# Reading the interface of an ankyrin repeat domain-containing protein with an antibody

Target, an ankyrin repeat domain-containing protein from Pseudomonadota (possibly one domain of it): MFIRQPDHNPEHTRELHAAIRAGKIKALHALIKKGVYVDGTAFDLVRGHMPKQEERLRDHQRKTYYA

Starting design, an antibody with heavy chain HC (VH) and light chain LC (VL), each numbered sequentially along its own chain: VH: EVQLVESGGGLVQPKGSLKLSCAASGFTFSDYSMNWVRQAPGKGLEWVARINYEGLDYATYYADSVKDRFTISRDDSQSMLYLQMNNLKTEDTAMYYCVREQPYYLTGSPDDNSGYWGQGTLVTVSA VL: DIQMTQSTSSLSASLGDRVTISCRASQDISKRLNWYQQKPDGTVKVLIYYADKLQSGVPSRFSGSGSGTDYSLTISNLEQEDIATYFCQQDVYFRYTFGGGTKLEIK

Backbone model:
Amino acid sequence: MFIRQPDHNPEHTRELHAAIRAGKIKALHALIKKGVYVDGTAFDLVRGHMPKQEERLRDHQRKTYYA
Amino acid sequence: EVQLVESGGGLVQPKGSLKLSCAASGFTFSDYSMNWVRQAPGKGLEWVARINYEGLDYATYYADSVKDRFTISRDDSQSMLYLQMNNLKTEDTAMYYCVREQPYYLTGSPDDNSGYWGQGTLVTVSA
Amino acid sequence: DIQMTQSTSSLSASLGDRVTISCRASQDISKRLNWYQQKPDGTVKVLIYYADKLQSGVPSRFSGSGSGTDYSLTISNLEQEDIATYFCQQDVYFRYTFGGGTKLEIK
């Protein structure tokens, strides 16, 4: 059950992935705040590039998209 | 059903070469990162190499013990994973396992979120 | 690389016992910790992923816990089929590392 519709814009998804690959934590947080959807590839990238951010992303997704 | 079938193992002399294959079926191979893991006789598990899927730019990673001697590759159109092993040493003797990456994301079925191991292929490097 | 330590290399227990296998990482791995079972015939299965999530088809007597650097696998009501070696493994930074394994034997 979702409480918010995910953003499916491919340009926003590419921007999210690029920020994670570059290790730009502030950019990642700004994108999440704007409501960019965190897809499965983004979680895989976070695990590989900035794993300490993974729990924050899980909490964000839980609070944003699930009741 | 997910299947990973390794082949290409055998007996080889030191400094020789061998190419391992892993045939994948029962899932969308191109969506997963893949790994090789080995186990020397009587020893524990040792990660060997990783190749990411397209979404992660097919990046490759190697254990220090095999770097510059082994090359991991994949053919998504045939659902095949490969390990080219060059300049083999006796310490490379092991059972080699093909391993599907355990992804972590909140969508998909349980099978989509699971790691899987093949049955292995034996490589023996002996003078 | 991240070192994974299983301080107990072998462990003997009786049928019906509850056992706990420990695993420690050399740095915080953010719950990216998997548990594998290797049977005596060499076959390997995933038991637990993401520290505490049970793989489909694995009996509920298996459970995982932990966070940060300290993790454990618990097996309740040991059965004969649980004779195996158990490995922990981390999967952050695109590189796996495994613990040394804990061999479980039934008395």

Every structure and every binding outcome described here is a computer prediction; none was measured in an experiment.

## The H2 loop, with L1 and L2 across from it

Q: The parent is always the best design so far, and here it is the starting design. Does pairing HC leucine 56 to aspartate with LC tyrosine 50 to threonine bring about stronger binding than the parent's?

A: No, binding is predicted to weaken, and the parent stays. In the parent, HC Leu56 in CDR-H2 packs on the target's Asp44 and Leu45, while LC Tyr50 in CDR-L2 packs on the target's Glu54. The model cannot place the mutant reliably, so its new contacts cannot be read. A likely factor is that aspartate swaps a greasy side chain for a negative charge near the target's own Asp44. The threonine may contribute too, since the mutations are tested together.

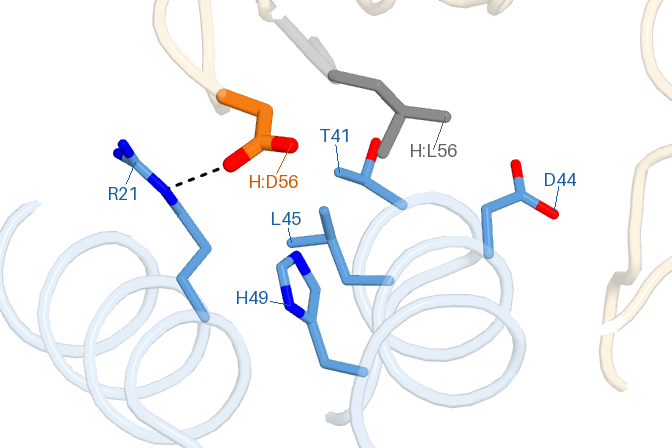
Close-up of HC leucine 56 to aspartate, old side chain gray, new one orange, and the target's Arg21, Thr41, Asp44, Leu45 and His49 blue. Here and below, any dashes link polar atoms that lie close in one sampled model; the text follows the consensus of the predictions, so the two can differ.

Q: Predict the outcome of HC tyrosine 53 to arginine, together with LC arginine 32 to tyrosine, on complex formation with the target.

A: Complex formation is predicted to be disfavoured, so neither mutation is kept. HC Tyr53, in CDR-H2, hydrogen-bonds to the target's Thr41 and Asp44. LC Arg32, in CDR-L1, packs on the target's Arg47 and Glu54 and forms a salt bridge with that Glu54, despite sitting near the like charge of Arg47. The mutant has no dependable modelled pose. One plausible reason is that tyrosine at LC 32 is uncharged and cannot replace the salt bridge, though the pair leaves the blame undivided.

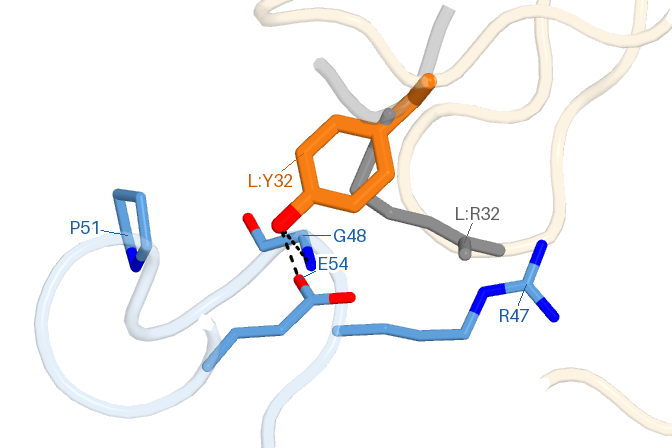
Close-up of LC arginine 32 to tyrosine, with the target's Arg47, Gly48, Pro51 and Glu54.

Q: Were the binder to carry LC serine 30 to tyrosine alone, how would it fare against the target relative to the parent?

A: Likely better than the parent, according to the prediction, and this mutant becomes the new parent. LC Ser30, in CDR-L1, uses its side chain to hydrogen-bond to the backbone of the target's Pro51. Tyr30 gives up that bond and instead packs on the target's Pro51 and Lys52. The gain probably comes from the broad aromatic ring, which covers more of this surface than a small serine can. With only one mutation in play, the predicted gain belongs to it.

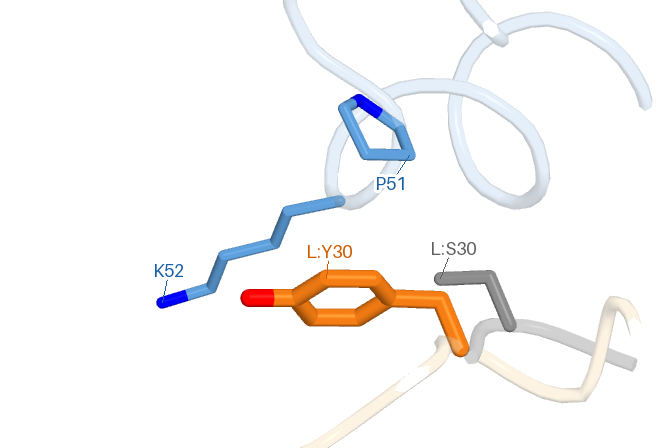
Close-up of LC serine 30 to tyrosine, with the target's Pro51 and Lys52.

## The edge of H2, the H3 loop and the light chain's L1 and L3

Q: Evaluate the effect of HC aspartate 57 to tryptophan, combined with HC leucine 106 to glutamine, on the affinity of the binder for the target.

A: Affinity is predicted to decrease by a wide margin, and the parent is unchanged. HC Asp57, at the edge of CDR-H2, holds a salt bridge with the target's Arg21. HC Leu106, in CDR-H3, makes only slight contact with the target's Gln61 and Tyr66. No trustworthy pose emerges for the mutant. Tryptophan is bulky and carries no charge, so it presumably cannot keep the pairing with Arg21; what the glutamine adds remains unknown.

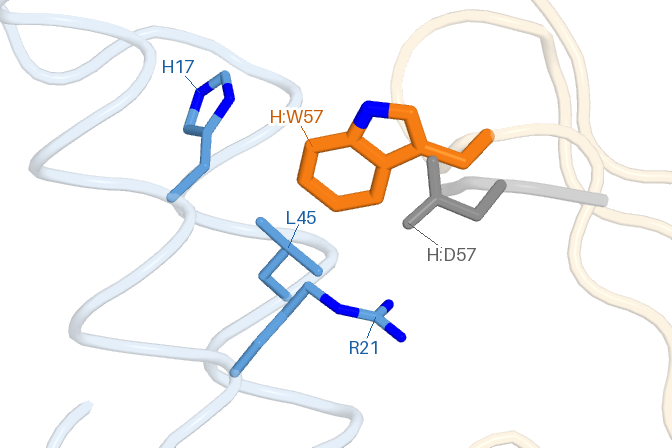
Close-up of HC aspartate 57 to tryptophan, with the target's His17, Arg21 and Leu45.

Q: How does changing LC tyrosine 30 to asparagine and LC tyrosine 93 to tryptophan alter the way the binder recognises the target?

A: Recognition is predicted to worsen greatly, and both tyrosines remain in the parent. LC Tyr30 packs on the target's Pro51 and Lys52. LC Tyr93, in CDR-L3, also packs on Pro51, and its backbone hydrogen-bonds with the backbone of the target's Arg47. The mutant's contacts cannot be resolved. Asparagine is smaller and more polar than tyrosine, so it probably covers Pro51 less well, while tryptophan may be too large for its place. The test cannot separate the two.

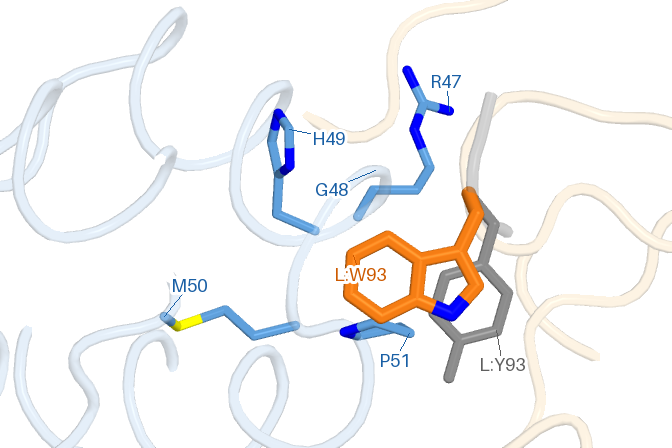
Close-up of LC tyrosine 93 to tryptophan, laid onto the earlier design's pose, with the target's Arg47, Gly48, His49, Met50 and Pro51.

Q: Does the double change of LC tyrosine 93 to histidine and LC phenylalanine 94 to asparagine bring about stronger binding than the parent's?

A: No, binding is predicted to weaken severely, and the parent carries on as before. Both positions are in CDR-L3. Tyr93 packs on the target's Pro51 and pairs backbone to backbone with Arg47, while Phe94 packs on the target's Gly48 and His49. The model offers no firm view of the replacements. The likeliest common thread is a loss of aromatic, greasy surface: histidine is smaller and more polar than tyrosine, and asparagine is not aromatic at all.

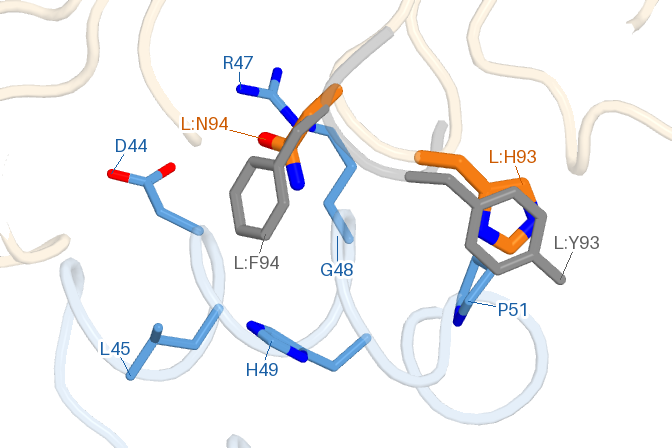
Close-up of LC tyrosine 93 to histidine and phenylalanine 94 to asparagine, with the target's Asp44, Leu45, Arg47, Gly48, His49 and Pro51.

Q: Predict the outcome of HC aspartate 112 to glutamate, with LC tyrosine 30 to leucine, on complex formation with the target.

A: Complex formation is predicted to be strongly disfavoured, and neither mutation is adopted. HC Asp112, in CDR-H3, has no lasting contact with the target, and glutamate keeps its charge. LC Tyr30 packs on the target's Pro51 and Lys52; leucine is greasy but lacks the aromatic ring, which may matter here. Still, the contacts do not explain so large a drop, and the mutant's pose is too uncertain to help.

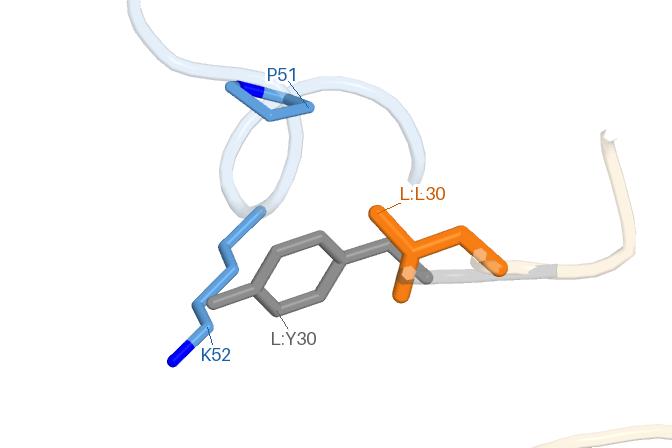
Close-up of LC tyrosine 30 to leucine, with the target's Pro51 and Lys52.

Q: Were the binder to carry HC leucine 56 to serine and LC tyrosine 93 to arginine, how would it fare relative to the parent?

A: Likely far worse than the parent, by prediction, so the parent keeps Leu56 and Tyr93. Leu56 packs on the target's Asp44 and Leu45, and Tyr93 on Pro51. No reliable contacts can be listed for the mutant. Serine offers little greasy surface, and arginine brings a positive charge close to the target's Arg47, so either could plausibly hurt.

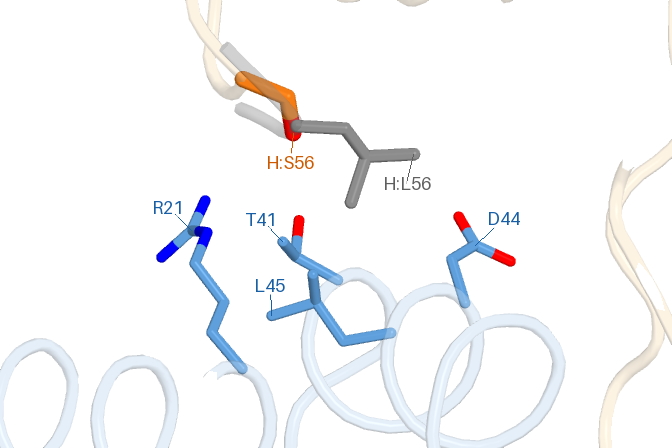
Close-up of HC leucine 56 to serine, laid onto the earlier design's pose, with the target's Arg21, Thr41, Asp44 and Leu45.

Q: Evaluate the effect of HC leucine 106 to phenylalanine, alongside LC valine 92 to isoleucine, on the affinity of the binder for the target.

A: Affinity is predicted to increase, and both mutations enter the new parent. The contacts say little about why. HC Leu106 has only a faint touch on the target's Gln61 and Tyr66, and Phe106 has no steady contact at all. LC Ile92, in CDR-L3, packs on the target's Pro51 just as Val92 does. Isoleucine's slightly larger greasy side chain may help there, but the pair does not show which mutation matters.

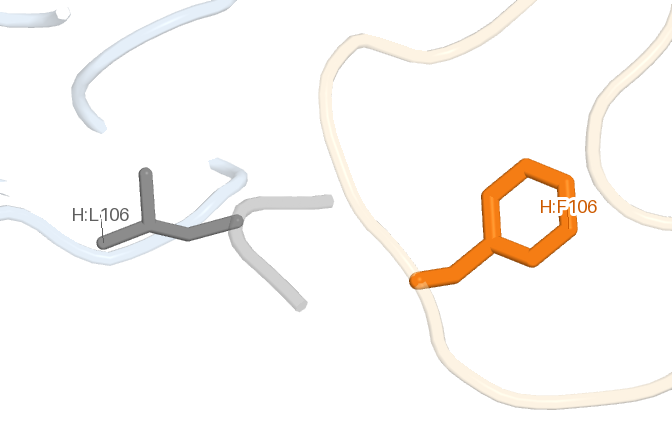
Close-up of HC leucine 106 to phenylalanine, with the old binder laid onto the new pose and no target residue close enough to be drawn.

## The H3 loop against the target's arginines

Q: How does changing HC aspartate 57 to asparagine and HC tyrosine 104 to leucine alter the way the binder recognises the target?

A: Recognition is predicted to worsen, and the parent holds. This time the mutant's contacts are visible. Asp57 has a salt bridge with the target's Arg21, whereas Asn57 makes only marginal contact with it. Tyr104, in CDR-H3, packs on the target's Phe43 and Arg58, whereas Leu104 keeps only Phe43. Asparagine is neutral, so losing the charge pairing is a probable part of the cost, alongside the lost contact with Arg58.

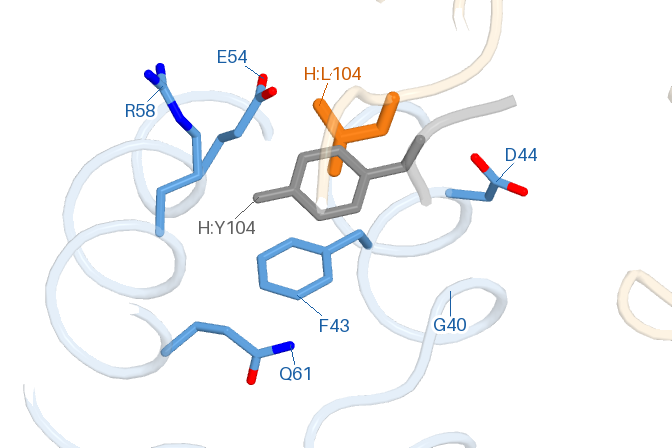
Close-up of HC tyrosine 104 to leucine, with the target's Gly40, Phe43, Asp44, Glu54, Arg58 and Gln61.

Q: Does HC glutamate 101 to histidine, made alone, bring about stronger binding than the parent's?

A: No, binding is predicted to weaken, and Glu101 stays in the parent. In CDR-H3, Glu101 forms a salt bridge with the target's Arg47; His101 manages a hydrogen bond to the same arginine. Nearby HC Tyr105 gains packing on the target's Gly40, which evidently does not compensate in the prediction. The natural inference is that an arginine is better served by a negative charge than by histidine, which has none.

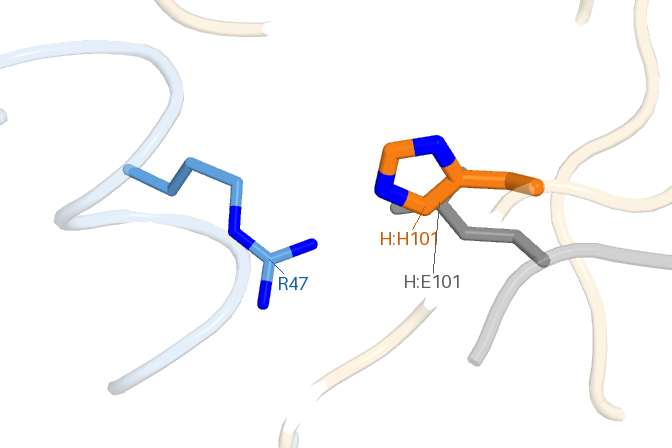
Close-up of HC glutamate 101 to histidine, with the target's Arg47.

## The centre of H2 and its neighbours

Q: Predict the outcome of HC leucine 56 to phenylalanine, a single mutation, on complex formation with the target.

A: Complex formation is predicted to be strongly disfavoured, and the parent retains leucine. Leu56 packs on the target's Asp44 and Leu45, but the phenylalanine mutant has no settled modelled pose. Phenylalanine is greasy as well, so greasiness alone is not enough; its larger ring may simply not fit this spot.

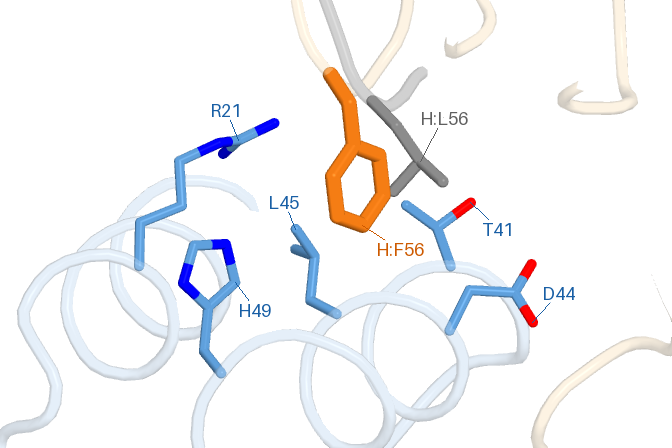
Close-up of HC leucine 56 to phenylalanine, laid onto the earlier design's pose, with the target's Arg21, Thr41, Asp44, Leu45 and His49.

Q: Were the binder to carry HC aspartate 57 to glutamate and LC tyrosine 30 to arginine, how would it fare relative to the parent?

A: Likely much worse than the parent, on the model's showing, and neither mutation is carried forward. Asp57 has its salt bridge with the target's Arg21, and Tyr30 packs on Pro51 and Lys52. The mutant's own contacts are unclear. Glutamate keeps the negative charge on a longer side chain, so the more obvious suspect is arginine, which places a positive charge near the target's Lys52. That remains a guess while the two travel together.

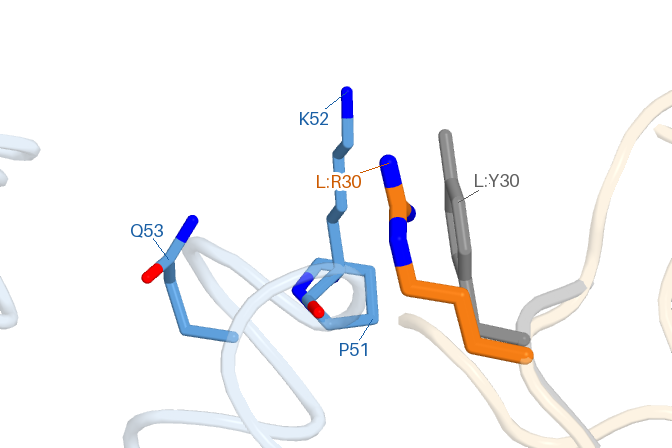
Close-up of LC tyrosine 30 to arginine, laid onto the earlier design's pose, with the target's Pro51, Lys52 and Gln53.

Q: Evaluate the effect of HC leucine 56 to glutamine, joined by LC aspartate 91 to tyrosine, on the affinity of the binder for the target.

A: Affinity is predicted to decrease sharply, leaving the parent as it is. Leu56 packs on the target's Asp44 and Leu45, and LC Asp91, in CDR-L3, forms a salt bridge with the target's Arg47. The replacements have no dependable placement. Glutamine is polar where leucine is greasy, and tyrosine lacks the charge that pairs with Arg47, so both changes plausibly contribute.

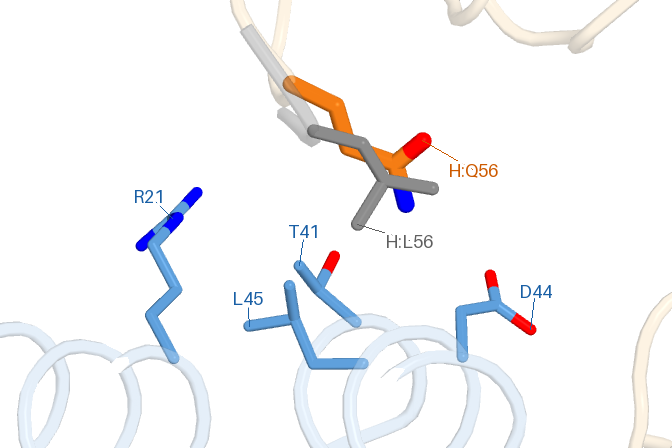
Close-up of HC leucine 56 to glutamine, laid onto the earlier design's pose, with the target's Arg21, Thr41, Asp44 and Leu45.

Q: How does changing HC leucine 56 to isoleucine and HC tyrosine 104 to threonine alter the way the binder recognises the target?

A: Recognition is predicted to improve, and both mutations join the parent. Ile56 still packs on the target's Asp44, and its backbone now hydrogen-bonds to Arg21. Thr104 packs on the target's Phe43, Asp44 and Arg47, hydrogen-bonds to Asp44 and Arg47, and adds backbone hydrogen bonds to Asp44 and Arg58. Elsewhere, HC Tyr105 packs on Arg58, LC Lys31 forms a salt bridge with Glu55, and LC Arg32 packs on Glu54. The salt bridge between HC Asp57 and Arg21 is lost. Threonine's small polar side chain probably suits this charged patch, though the share owed to isoleucine is unknown.

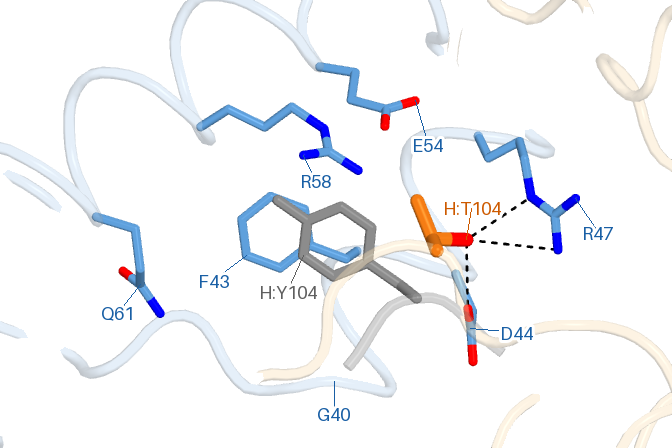
Close-up of HC tyrosine 104 to threonine, with the target's Gly40, Phe43, Asp44, Arg47, Glu54, Arg58 and Gln61.

## The complete interface

This last mutant is the overall best, predicted to bind far better than the starting design. It carries Ile56, Thr104 and Phe106 on HC, and Tyr30 and Ile92 on LC.

Final design, HC and LC: VH: EVQLVESGGGLVQPKGSLKLSCAASGFTFSDYSMNWVRQAPGKGLEWVARINYEGIDYATYYADSVKDRFTISRDDSQSMLYLQMNNLKTEDTAMYYCVREQPTYFTGSPDDNSGYWGQGTLVTVSA VL: DIQMTQSTSSLSASLGDRVTISCRASQDIYKRLNWYQQKPDGTVKVLIYYADKLQSGVPSRFSGSGSGTDYSLTISNLEQEDIATYFCQQDIYFRYTFGGGTKLEIK

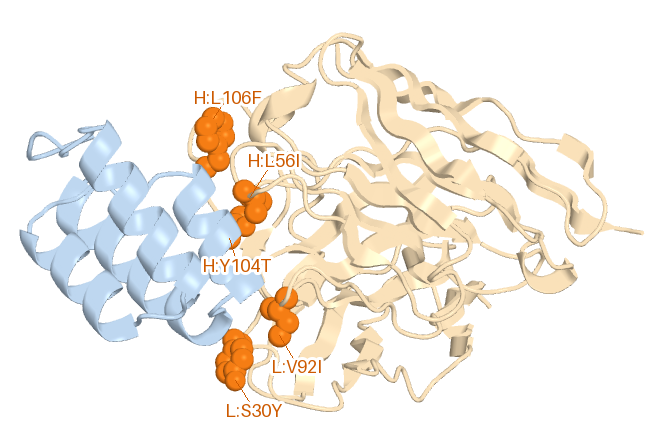
The whole final complex, target pale blue and binder pale orange, with the side chains that differ from the start as orange spheres.

## What this target wants from a binder

The predictions favor negative charge around the target's Arg47. HC Glu101 and LC Asp91 both pair with it, and the histidine test at HC 101 supports this directly. On the other side, LC Arg32 and Lys31 answer the target's Glu54 and Glu55.

Around Pro51 the predictions favor greasy or aromatic side chains: tyrosine at LC 30 and 93, isoleucine at LC 92. Only the step from serine to tyrosine at LC 30 is isolated. Asparagine, leucine and arginine there, and every replacement at LC 93, fail in company with other mutations. Phe94, beside Gly48 and His49, also looks worth keeping, on the same kind of paired evidence.

HC 56 appears to want a mid-sized greasy side chain. Leucine serves and isoleucine appears in the best design, while phenylalanine alone is predicted to be much worse; aspartate, serine and glutamine do badly in pairs. At HC 104, small, polar threonine is favored, again within a pair. HC Tyr53 is best left to its hydrogen bonds with Thr41 and Asp44.

HC Asp57 calls for caution. Every replacement tried is predicted to hurt, always with a partner mutation, yet the final design loses its salt bridge with Arg21 and still improves. Keeping aspartate is the safer choice, but that salt bridge does not seem essential.

What to avoid, then, is positive charge beside Arg47 or Lys52, negative charge beside Asp44, and extra bulk at HC 56.